# Minibinder design against a Eubacteriales SDR family NAD(P)-dependent oxidoreductase

Target sequence: MFPPVHLNEKKLRSKLQEKTILITGASFGIGEKLTYLLADMKIHLILVARTEEKLLTMKREIEKKVAKVSVFQADLRNSEEIKELLKR

Starting binder: DEDEKEAAEELYKLRKKLGYEKAEEKYKKKGLSPEELKRYLEMAEKFFRANYEMMLAMAEGPSELSEEQLELFAEGDDAAEQLN

The two are predicted to dock like this:
């Protein structure tokens, strides 16, 4: 059985509001789902993945809602690409 | 900043919730063995930890990243690829 995850949605939204939120692995799986769940919030999403094409599609869809999106193609196994990402 | 840390913690909880829900679906629908499920959750945790730590590093401002941090980020990125 999985351990319970105690999540207060109101607290989550209040703590994330107007923040810059970094999401790695954003083009698939959990990262993608997380990204779309946050799209209706007034936040700045930085979406990171190894391929840019999907991220640009997501950016166009999400910016129809509320959030602002920046796309960053990176392979985080590469320390130089991590450094480039965090310079922001 | 303490406010930035709280935001990262709430995101970490949300990531865990989503990851456990997806793992449960895979377990029920595809009949994953207990060993396969354990491996999936271990990879998911590496992915979640890396995201959490990277957001903290971004919030703390520019500084030299330790080898330990770089290794953590790389492990998380590999885990994310394997989860799909």
């Amino acid at each position: 059985m999985f351990p319970p995850v105690h999540l207060n949605e109101k607290k989550l939204r209040s703590k994330l509001q107007e923040k810059t939120i970094l999401i790695t692995g954003a083009s698939f799986g959990i990262g993608e789902k997380l990204t779309y769940l946050l799209a209706d919030m007034k936040i700045h999403l930085i979406l990171v993945a190894r391929t840019e094409e999907k991220l640009l599609t997501m950016k166009r869809e999400i910016e129809k809602k509320v959030a602002k999106v920046s796309v960053f193609q990176a392979d985080l196994r590469n320390s130089e690409e991590i450094k480039e990402l965090l310079k922001r | 900043d303490e406010d930035e840390k709280e935001a990262a913690e709430e995101l970490y909880k949300l990531r865990k919730k989503l990851g456990y829900e997806k793992a449960e679906e895979k377990y029920k629908k595809k009949g994953l063995s207990p060993e396969e499920l354990k491996r999936y959750l271990e990879m998911a945790e590496k992915f979640f930890r890396a995201n959490y730590e990277m957001m903290l590093a971004m919030a703390e401002g520019p500084s030299e990243l330790s080898e330990e941090q770089l290794e953590l980020f790389a492990e998380g990125d590999d885990a994310a690829e394997q989860l799909n």

All structures and outcomes here come from computation rather than experiment.

## Trial 1

With E24R, F48I and A80D, the binder is far less likely to bind, by the model. The original side chains rest on the target's Phe2, Ile30 and Phe28, respectively. No reliable complex emerges for the mutant, so the cause is uncertain, though a smaller side chain at Ile30 or a charge beside Phe28 could weaken hydrophobic packing. The starting binder remains the working design.

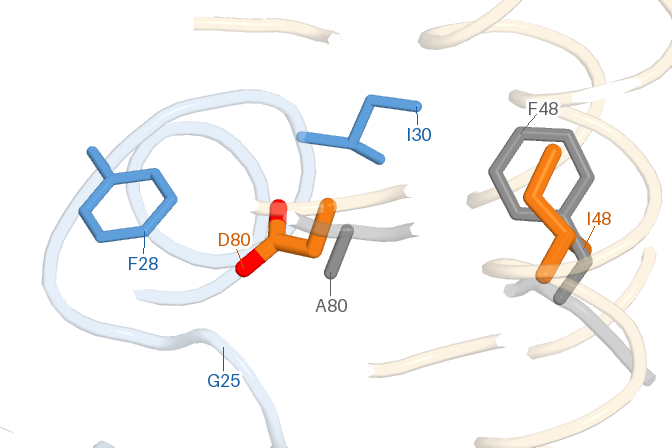
A80D and F48I near target Gly25, Phe28 and Ile30, with old side chains gray, new ones orange and target residues blue. Here and below, any dashes link polar atoms that lie close in one sampled model; only those that persist from model to model count as bonds in the text.

## Trial 2

S63T with D77E is predicted to be neutral. Binder position 63, in a loop, has no consistent contact either way. In helix 3, the longer Glu77 lies against target Arg50, Leu76 and Arg77, but lacks Asp77's salt bridge to Arg50 and hydrogen bond to the Leu76 backbone. Added packing may offset the lost polar contacts. Neither mutation is kept.

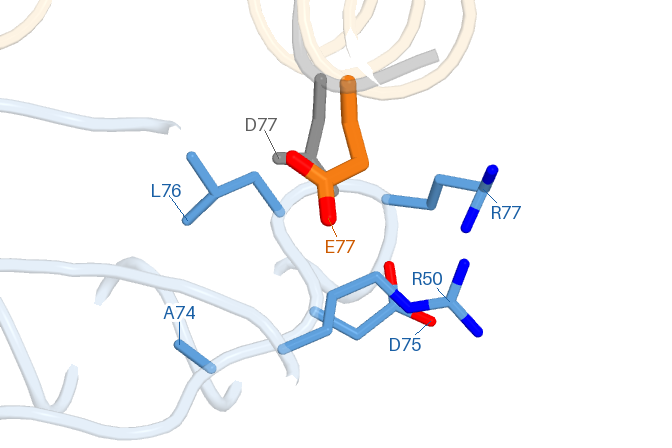
D77E beside target Arg50, Asp75, Leu76 and Arg77.

## Trial 3

L11E and L65R together are expected to hurt greatly. Binder Leu11, in helix 1, covers target Leu16 and Ile21, while the binder's loop residue Leu65 covers target Ile82 and Leu86. The mutant cannot be placed with confidence, plausibly because both mutations put a charge against a nonpolar surface. They are discarded.

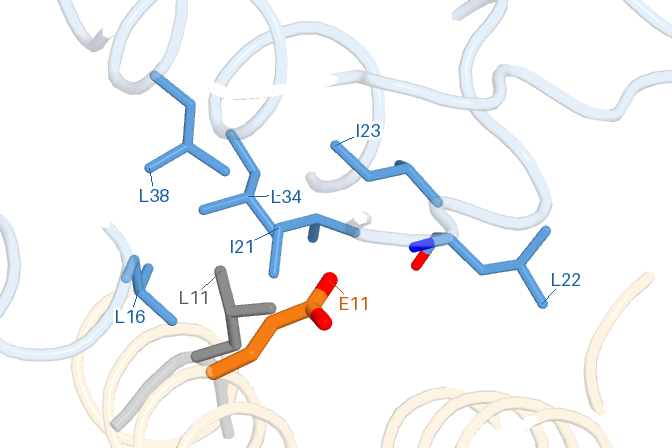
L11E among target Leu16, Ile21, Leu22, Ile23, Leu34 and Leu38.

## Trial 4

The combination L18I, L37I and F47E ranks higher. In helix 1, Ile18 keeps the leucine's contacts with target Lys33, Leu34 and Leu37 and adds Ile30. In helix 2, binder Ile37 still meets target Phe2, while Glu47 only grazes the target's Thr24 and Gly25, where the phenylalanine sat closely. A better hydrophobic fit at 18 or less bulk at 47 could explain the gain. All three enter the working design.

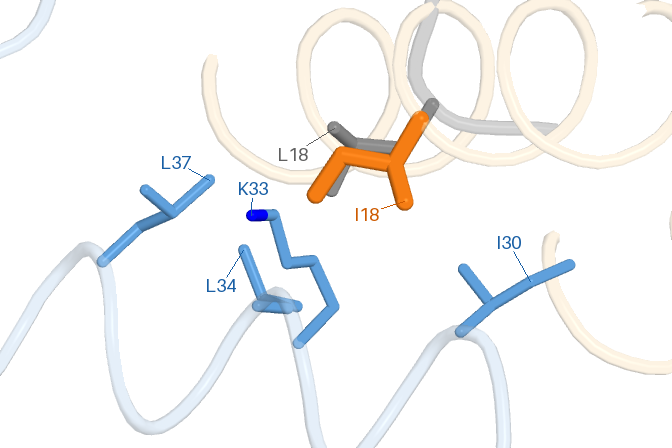
L18I with target Ile30, Lys33, Leu34 and Leu37.

## Trial 5

R15L, K17Y and K28E, all in helix 1, give what is expected to be a weaker binder. Leu15 still touches target Leu34 but cannot make the arginine's hydrogen bond to the target's Thr24 backbone, a possible source of the loss. Tyr17 meets target Val5 and Leu7 as the lysine does, and binder position 28 stays off the interface. The working design is unchanged.

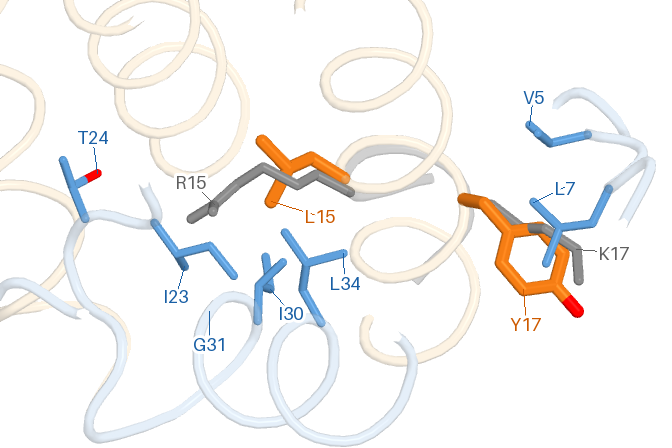
K17Y and R15L near target Val5, Leu7, Thr24 and Leu34.

## Trial 6

Y40W, F73S and E81D are predicted to be deleterious as a set. Trp40, in helix 2, makes fuller contact with target Ile30 than the tyrosine, and Asp81 preserves the salt bridge to target Arg50. Ser73, however, only brushes target Ile82, which the phenylalanine covers. Losing that hydrophobic bulk in helix 3 is the likeliest explanation. None is retained.

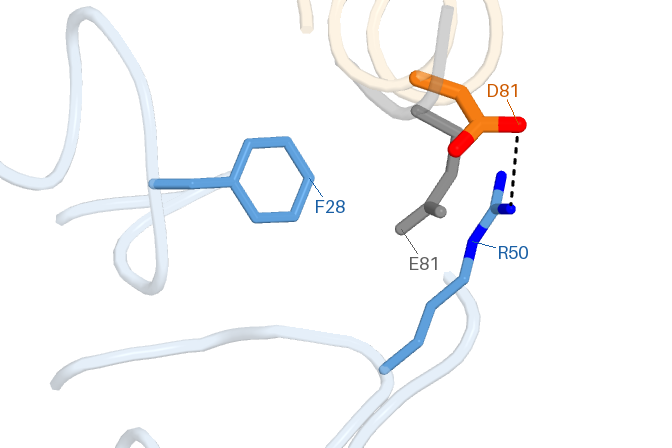
E81D beside target Phe28 and Arg50.

## Trial 7

E9L with E24R ranks about level with the working design. Binder position 9 has no regular partner before or after. Glu24 has none in this working design either, whereas Arg24 donates a hydrogen bond to the target's Pro3 backbone. Elsewhere, binder Lys22 leaves target Gly29 and binder Leu41 leaves target Phe2. The pair is dropped, but the result suggests that E24R alone does not explain trial 1.

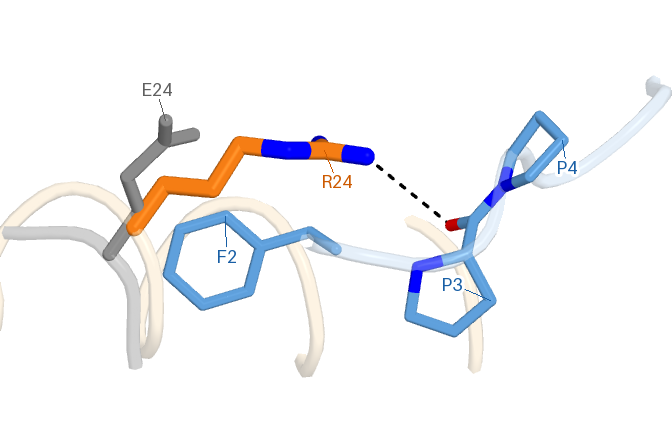
E24R near target Phe2, Pro3 and Pro4.

## Trial 8

G19M and M54L together are expected to make a stronger binder. In helix 1, Met19 supplies a side chain that settles on target Ile30, which the glycine hardly reaches. In helix 2, Leu54 retains the methionine's contacts with target Leu22 and Leu76 and adds Leu85. Both extend hydrophobic packing, so either may be responsible. Both join the working design.

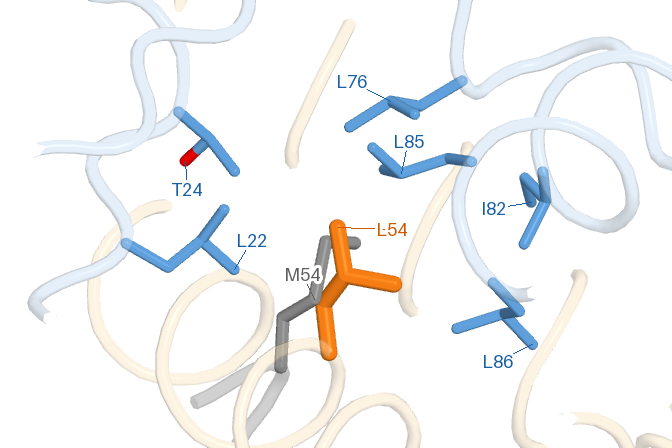
M54L among target Leu22, Leu76, Ile82, Leu85 and Leu86.

## Trial 9

L54W, P62E and L70N rank far lower. Binder Leu54 sits among target Leu22, Leu76 and Leu85, binder Leu70 touches target Ser79, and the binder's loop residue Pro62 has no lasting contact. The mutant yields no dependable binding mode. Tryptophan may be too large for a site that accepts methionine and leucine, though the other mutations could contribute. The working design stands.

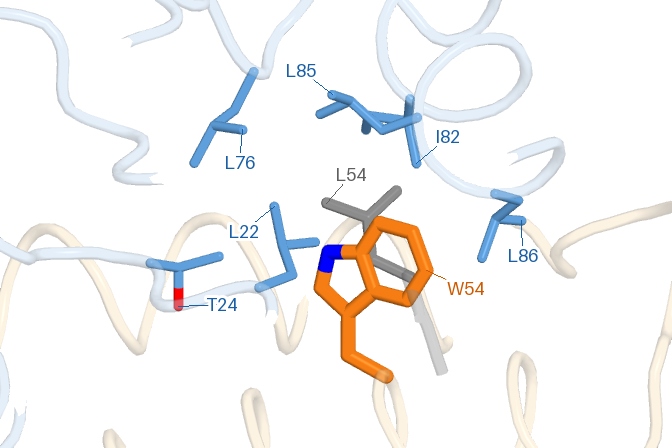
L54W among target Leu22, Leu76, Ile82, Leu85 and Leu86.

## Trial 10

A7S, P62N and D77E are predicted to be beneficial together. Ser7, in helix 1, keeps the alanine's contacts with target Lys15 and Lys19, and Asn62 lightly touches target Leu86. Glu77 adds packing on target Arg50 and Arg77 and, unlike in trial 2, preserves the Arg50 salt bridge. Binder Asp78 loses its bridge to Arg50, while binder Glu81 gains one to target Arg77.

The longer acid may suit these arginines, but D77E also belongs to a neutral pair, so the gain may depend on the other mutations. All three are carried forward.

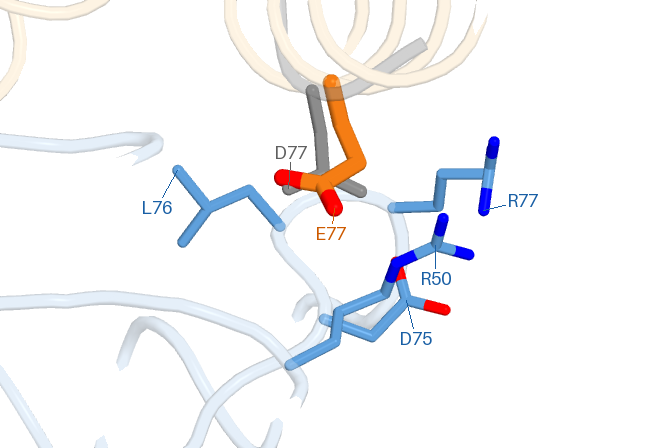
D77E with target Arg50, Asp75, Leu76 and Arg77.

## Trial 11

K17Q plus N84F makes the design much less likely to bind, by the model. The mutated sites say little about why: Gln17 still touches target Val5, and Phe84, at the binder's C-terminus, still touches target Phe28. Elsewhere, binder Glu10 loses its salt bridge to target Lys11 and binder Ser7 leaves target Lys15, suggesting that helix 1 shifts. Both mutations are set aside.

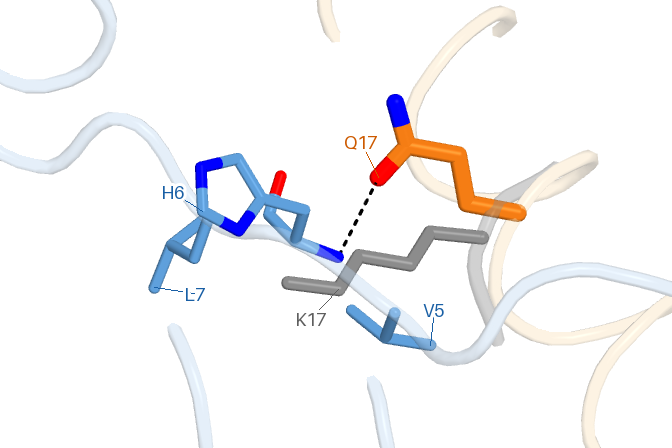
K17Q near target Val5, His6 and Leu7.

## Trial 12

S7A, K17Y and E47Y are expected to hurt substantially. Ala7 keeps target Lys19 but loses Lys15, and Tyr17 adds target Leu7 to Val5. Unlike the glutamate, Tyr47 presses on target Thr24 and Ile30 and hydrogen-bonds to the Thr24 backbone. Meanwhile, binder Arg15 loses its hydrogen bond to the target's Leu22 backbone, and both it and binder Leu11 leave target Leu34. The new contacts may come at the cost of helix 1's fit. Nothing is kept.

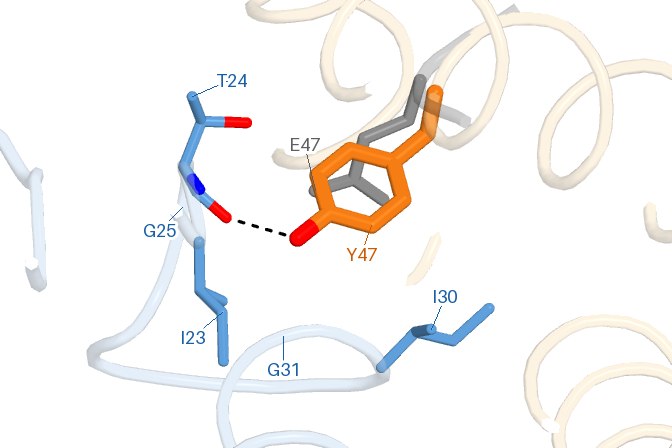
E47Y beside target Thr24, Gly25 and Ile30.

## Trial 13

A design carrying S7A, K16Y and E77L ranks far below the working design. Binder Ser7 lies against target Lys15 and Lys19, binder Lys16 skims target Val5, and binder Glu77 pairs with target Arg50. No trustworthy complex is available for the mutant. Leucine cannot form that salt bridge and may suit the charged surroundings poorly, but its effect is not isolated. The set is discarded.

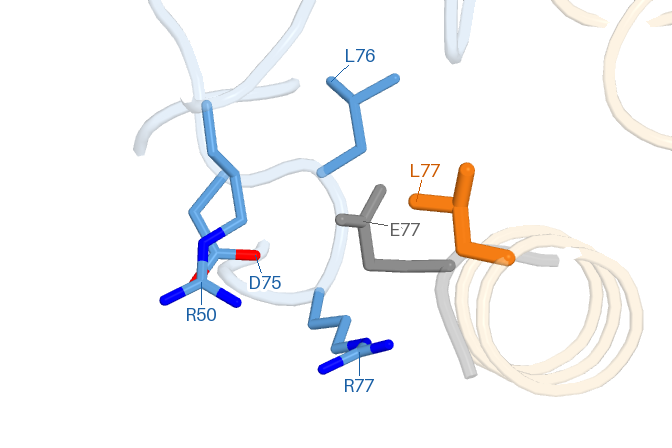
E77L among target Arg50, Asp75, Leu76 and Arg77.

## Trial 14

With S7D, A23V and E47W, the design is expected to be a much weaker binder. Asp7 forms a salt bridge with target Lys15, and Val23 meets target Ile30 instead of Phe2. Trp47 hydrogen-bonds to target Thr24 and lies against it, Ile30 and Gly31. However, binder Asp3, Glu6 and Glu10 lose contacts with target Lys19, Lys15 and Lys11, respectively. As in trial 12, a large ring at 47 accompanies a disturbed helix 1. The working design stays.

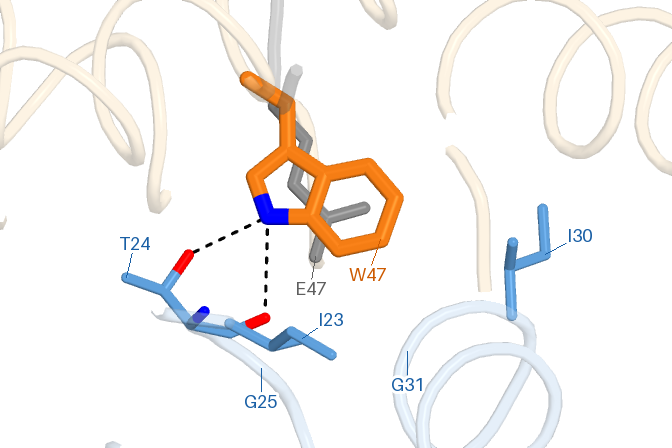
E47W beside target Thr24, Gly25, Ile30 and Gly31.

## Trial 15

N51I, L65A and E81W are predicted to be strongly deleterious. Binder Asn51, in helix 2, hydrogen-bonds to the target's Leu22 backbone and to both backbone and side chain of Thr24. Binder Leu65 covers target Ile82 and Leu86, and binder Glu81 bridges target Arg50 and Arg77. The mutant's placement is too uncertain to read, but each replacement lacks the chemistry or size for its job. None is adopted.

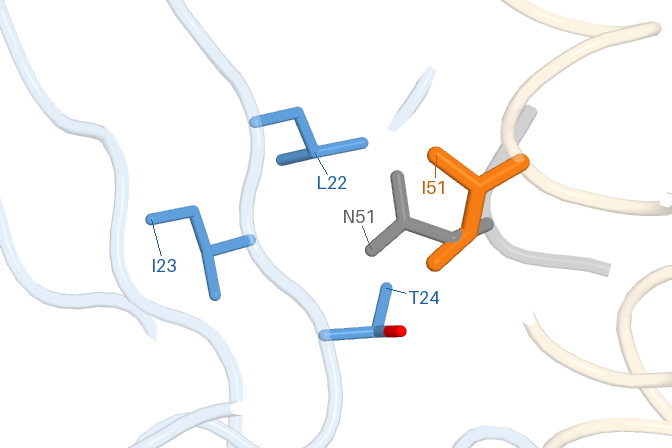
N51I next to target Leu22, Ile23 and Thr24.

## Trial 16

E4K, E6I and E10K together rank lower. The three glutamates, early in helix 1, form salt bridges with target Lys19, Lys15 and Lys11, respectively. Lys4 and Ile6 have no consistent partners, and Lys10 retains only target Leu12. Binder Asp3 also loses its bridge to target Lys19. This lysine-rich surface probably prefers an acidic partner, and the glutamates stay.

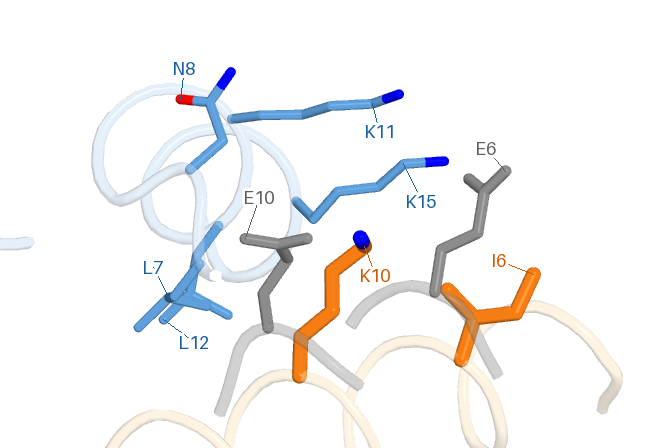
E10K and E6I near target Lys11, Leu12 and Lys15.

## Trial 17

E47Y with A57L, both in helix 2, is expected to hurt badly. Tyr47 again contacts target Thr24 and bonds to its backbone, while binder Asn51 loses its hydrogen bond to the target's Leu22 backbone and binder Ile18 leaves target Ile30. Leu57, though larger, makes less contact with target Leu86 than the alanine. Extra bulk at either site may unseat the helix. Neither mutation is taken up.

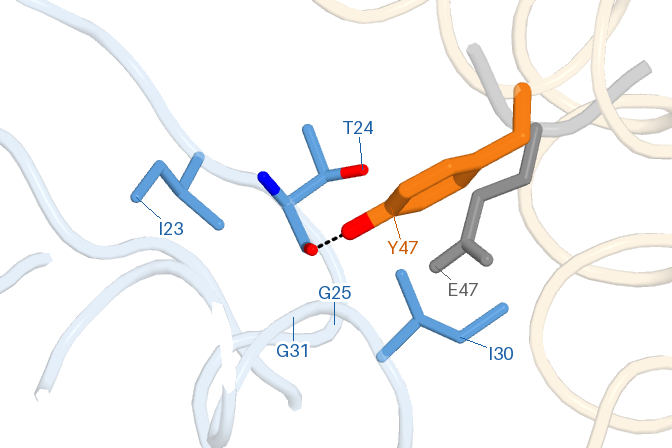
E47Y near target Thr24, Gly25 and Ile30.

## Trial 18

S63T and F73I leave the design less likely to bind, by the model. Thr63 meets target Leu86 and Lys87, where the serine only brushes Lys83 and Leu86. Ile73 keeps the phenylalanine's contact with target Ile82 and adds Leu76. These gains do not explain the outcome, although binder Glu6, Ser7 and Glu10 each lose a contact far away. S63T belongs to a neutral pair in trial 2, so suspicion leans toward F73I. Both are dropped.

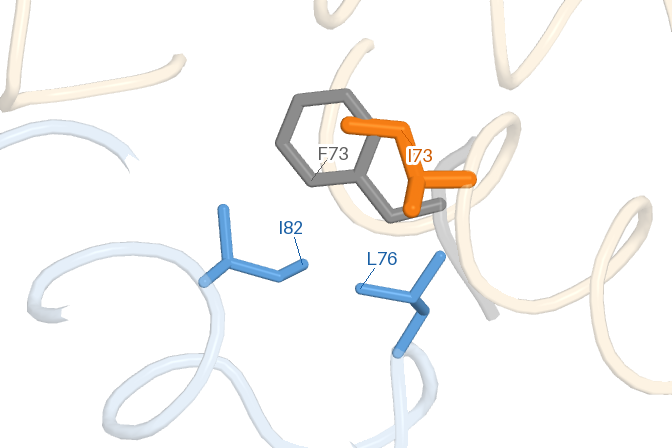
F73I with target Leu76 and Ile82.

## Final design

The best design is that of trial 10, carrying A7S, L18I, G19M, L37I, F47E, M54L, P62N and D77E. It ranks far higher than the starting binder, and its interface is predicted with confidence.

Final sequence: DEDEKESAEELYKLRKKIMYEKAEEKYKKKGLSPEEIKRYLEMAEKEFRANYELMLAMAEGNSELSEEQLELFAEGEDAAEQLN

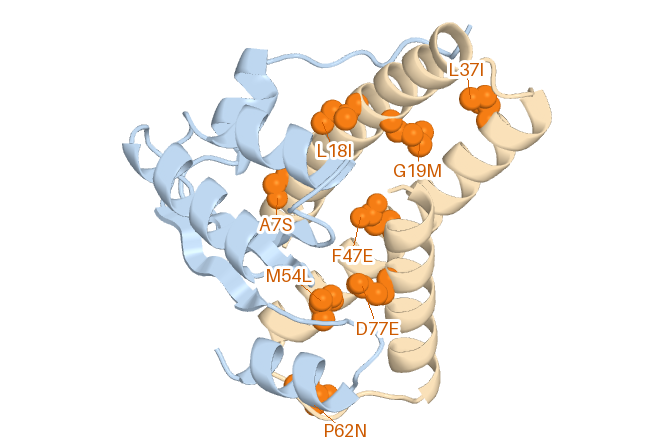
The final complex, with the target pale blue, the binder pale orange and side chains that differ from the start as orange spheres.

## What the target wants

The predictions favor hydrophobic side chains, mostly of moderate size, across the target's nonpolar surface. Binder Leu11, Leu14, Ile18, Met19 and Phe48 cover the area around target Ile30 and Leu34. Binder Leu54, Met58, Leu65 and Phe73 cover target Leu22, Leu76, Ile82, Leu85 and Leu86, with a small Ala57 alongside. Binder Tyr20, Ala23, Ile37 and Leu41 gather around target Phe2.

Among polar contacts, the predictions favor hydrogen bonds from binder Arg15 and Asn51 to the target strand bearing Leu22 and Thr24. They also favor acids at both ends: binder positions 3, 4, 6 and 10 for target Lys11, Lys15 and Lys19, and binder positions 77, 78 and 81 for target Arg50 and Arg77.

They disfavor charges at binder positions 11 and 65, tryptophan at 54, replacing Phe73 with smaller residues, and stripping the acids. Aromatics at binder position 47 also appear best avoided, even though they touch more of the target than glutamate does. Because every trial combines mutations, these preferences for individual positions remain inferences.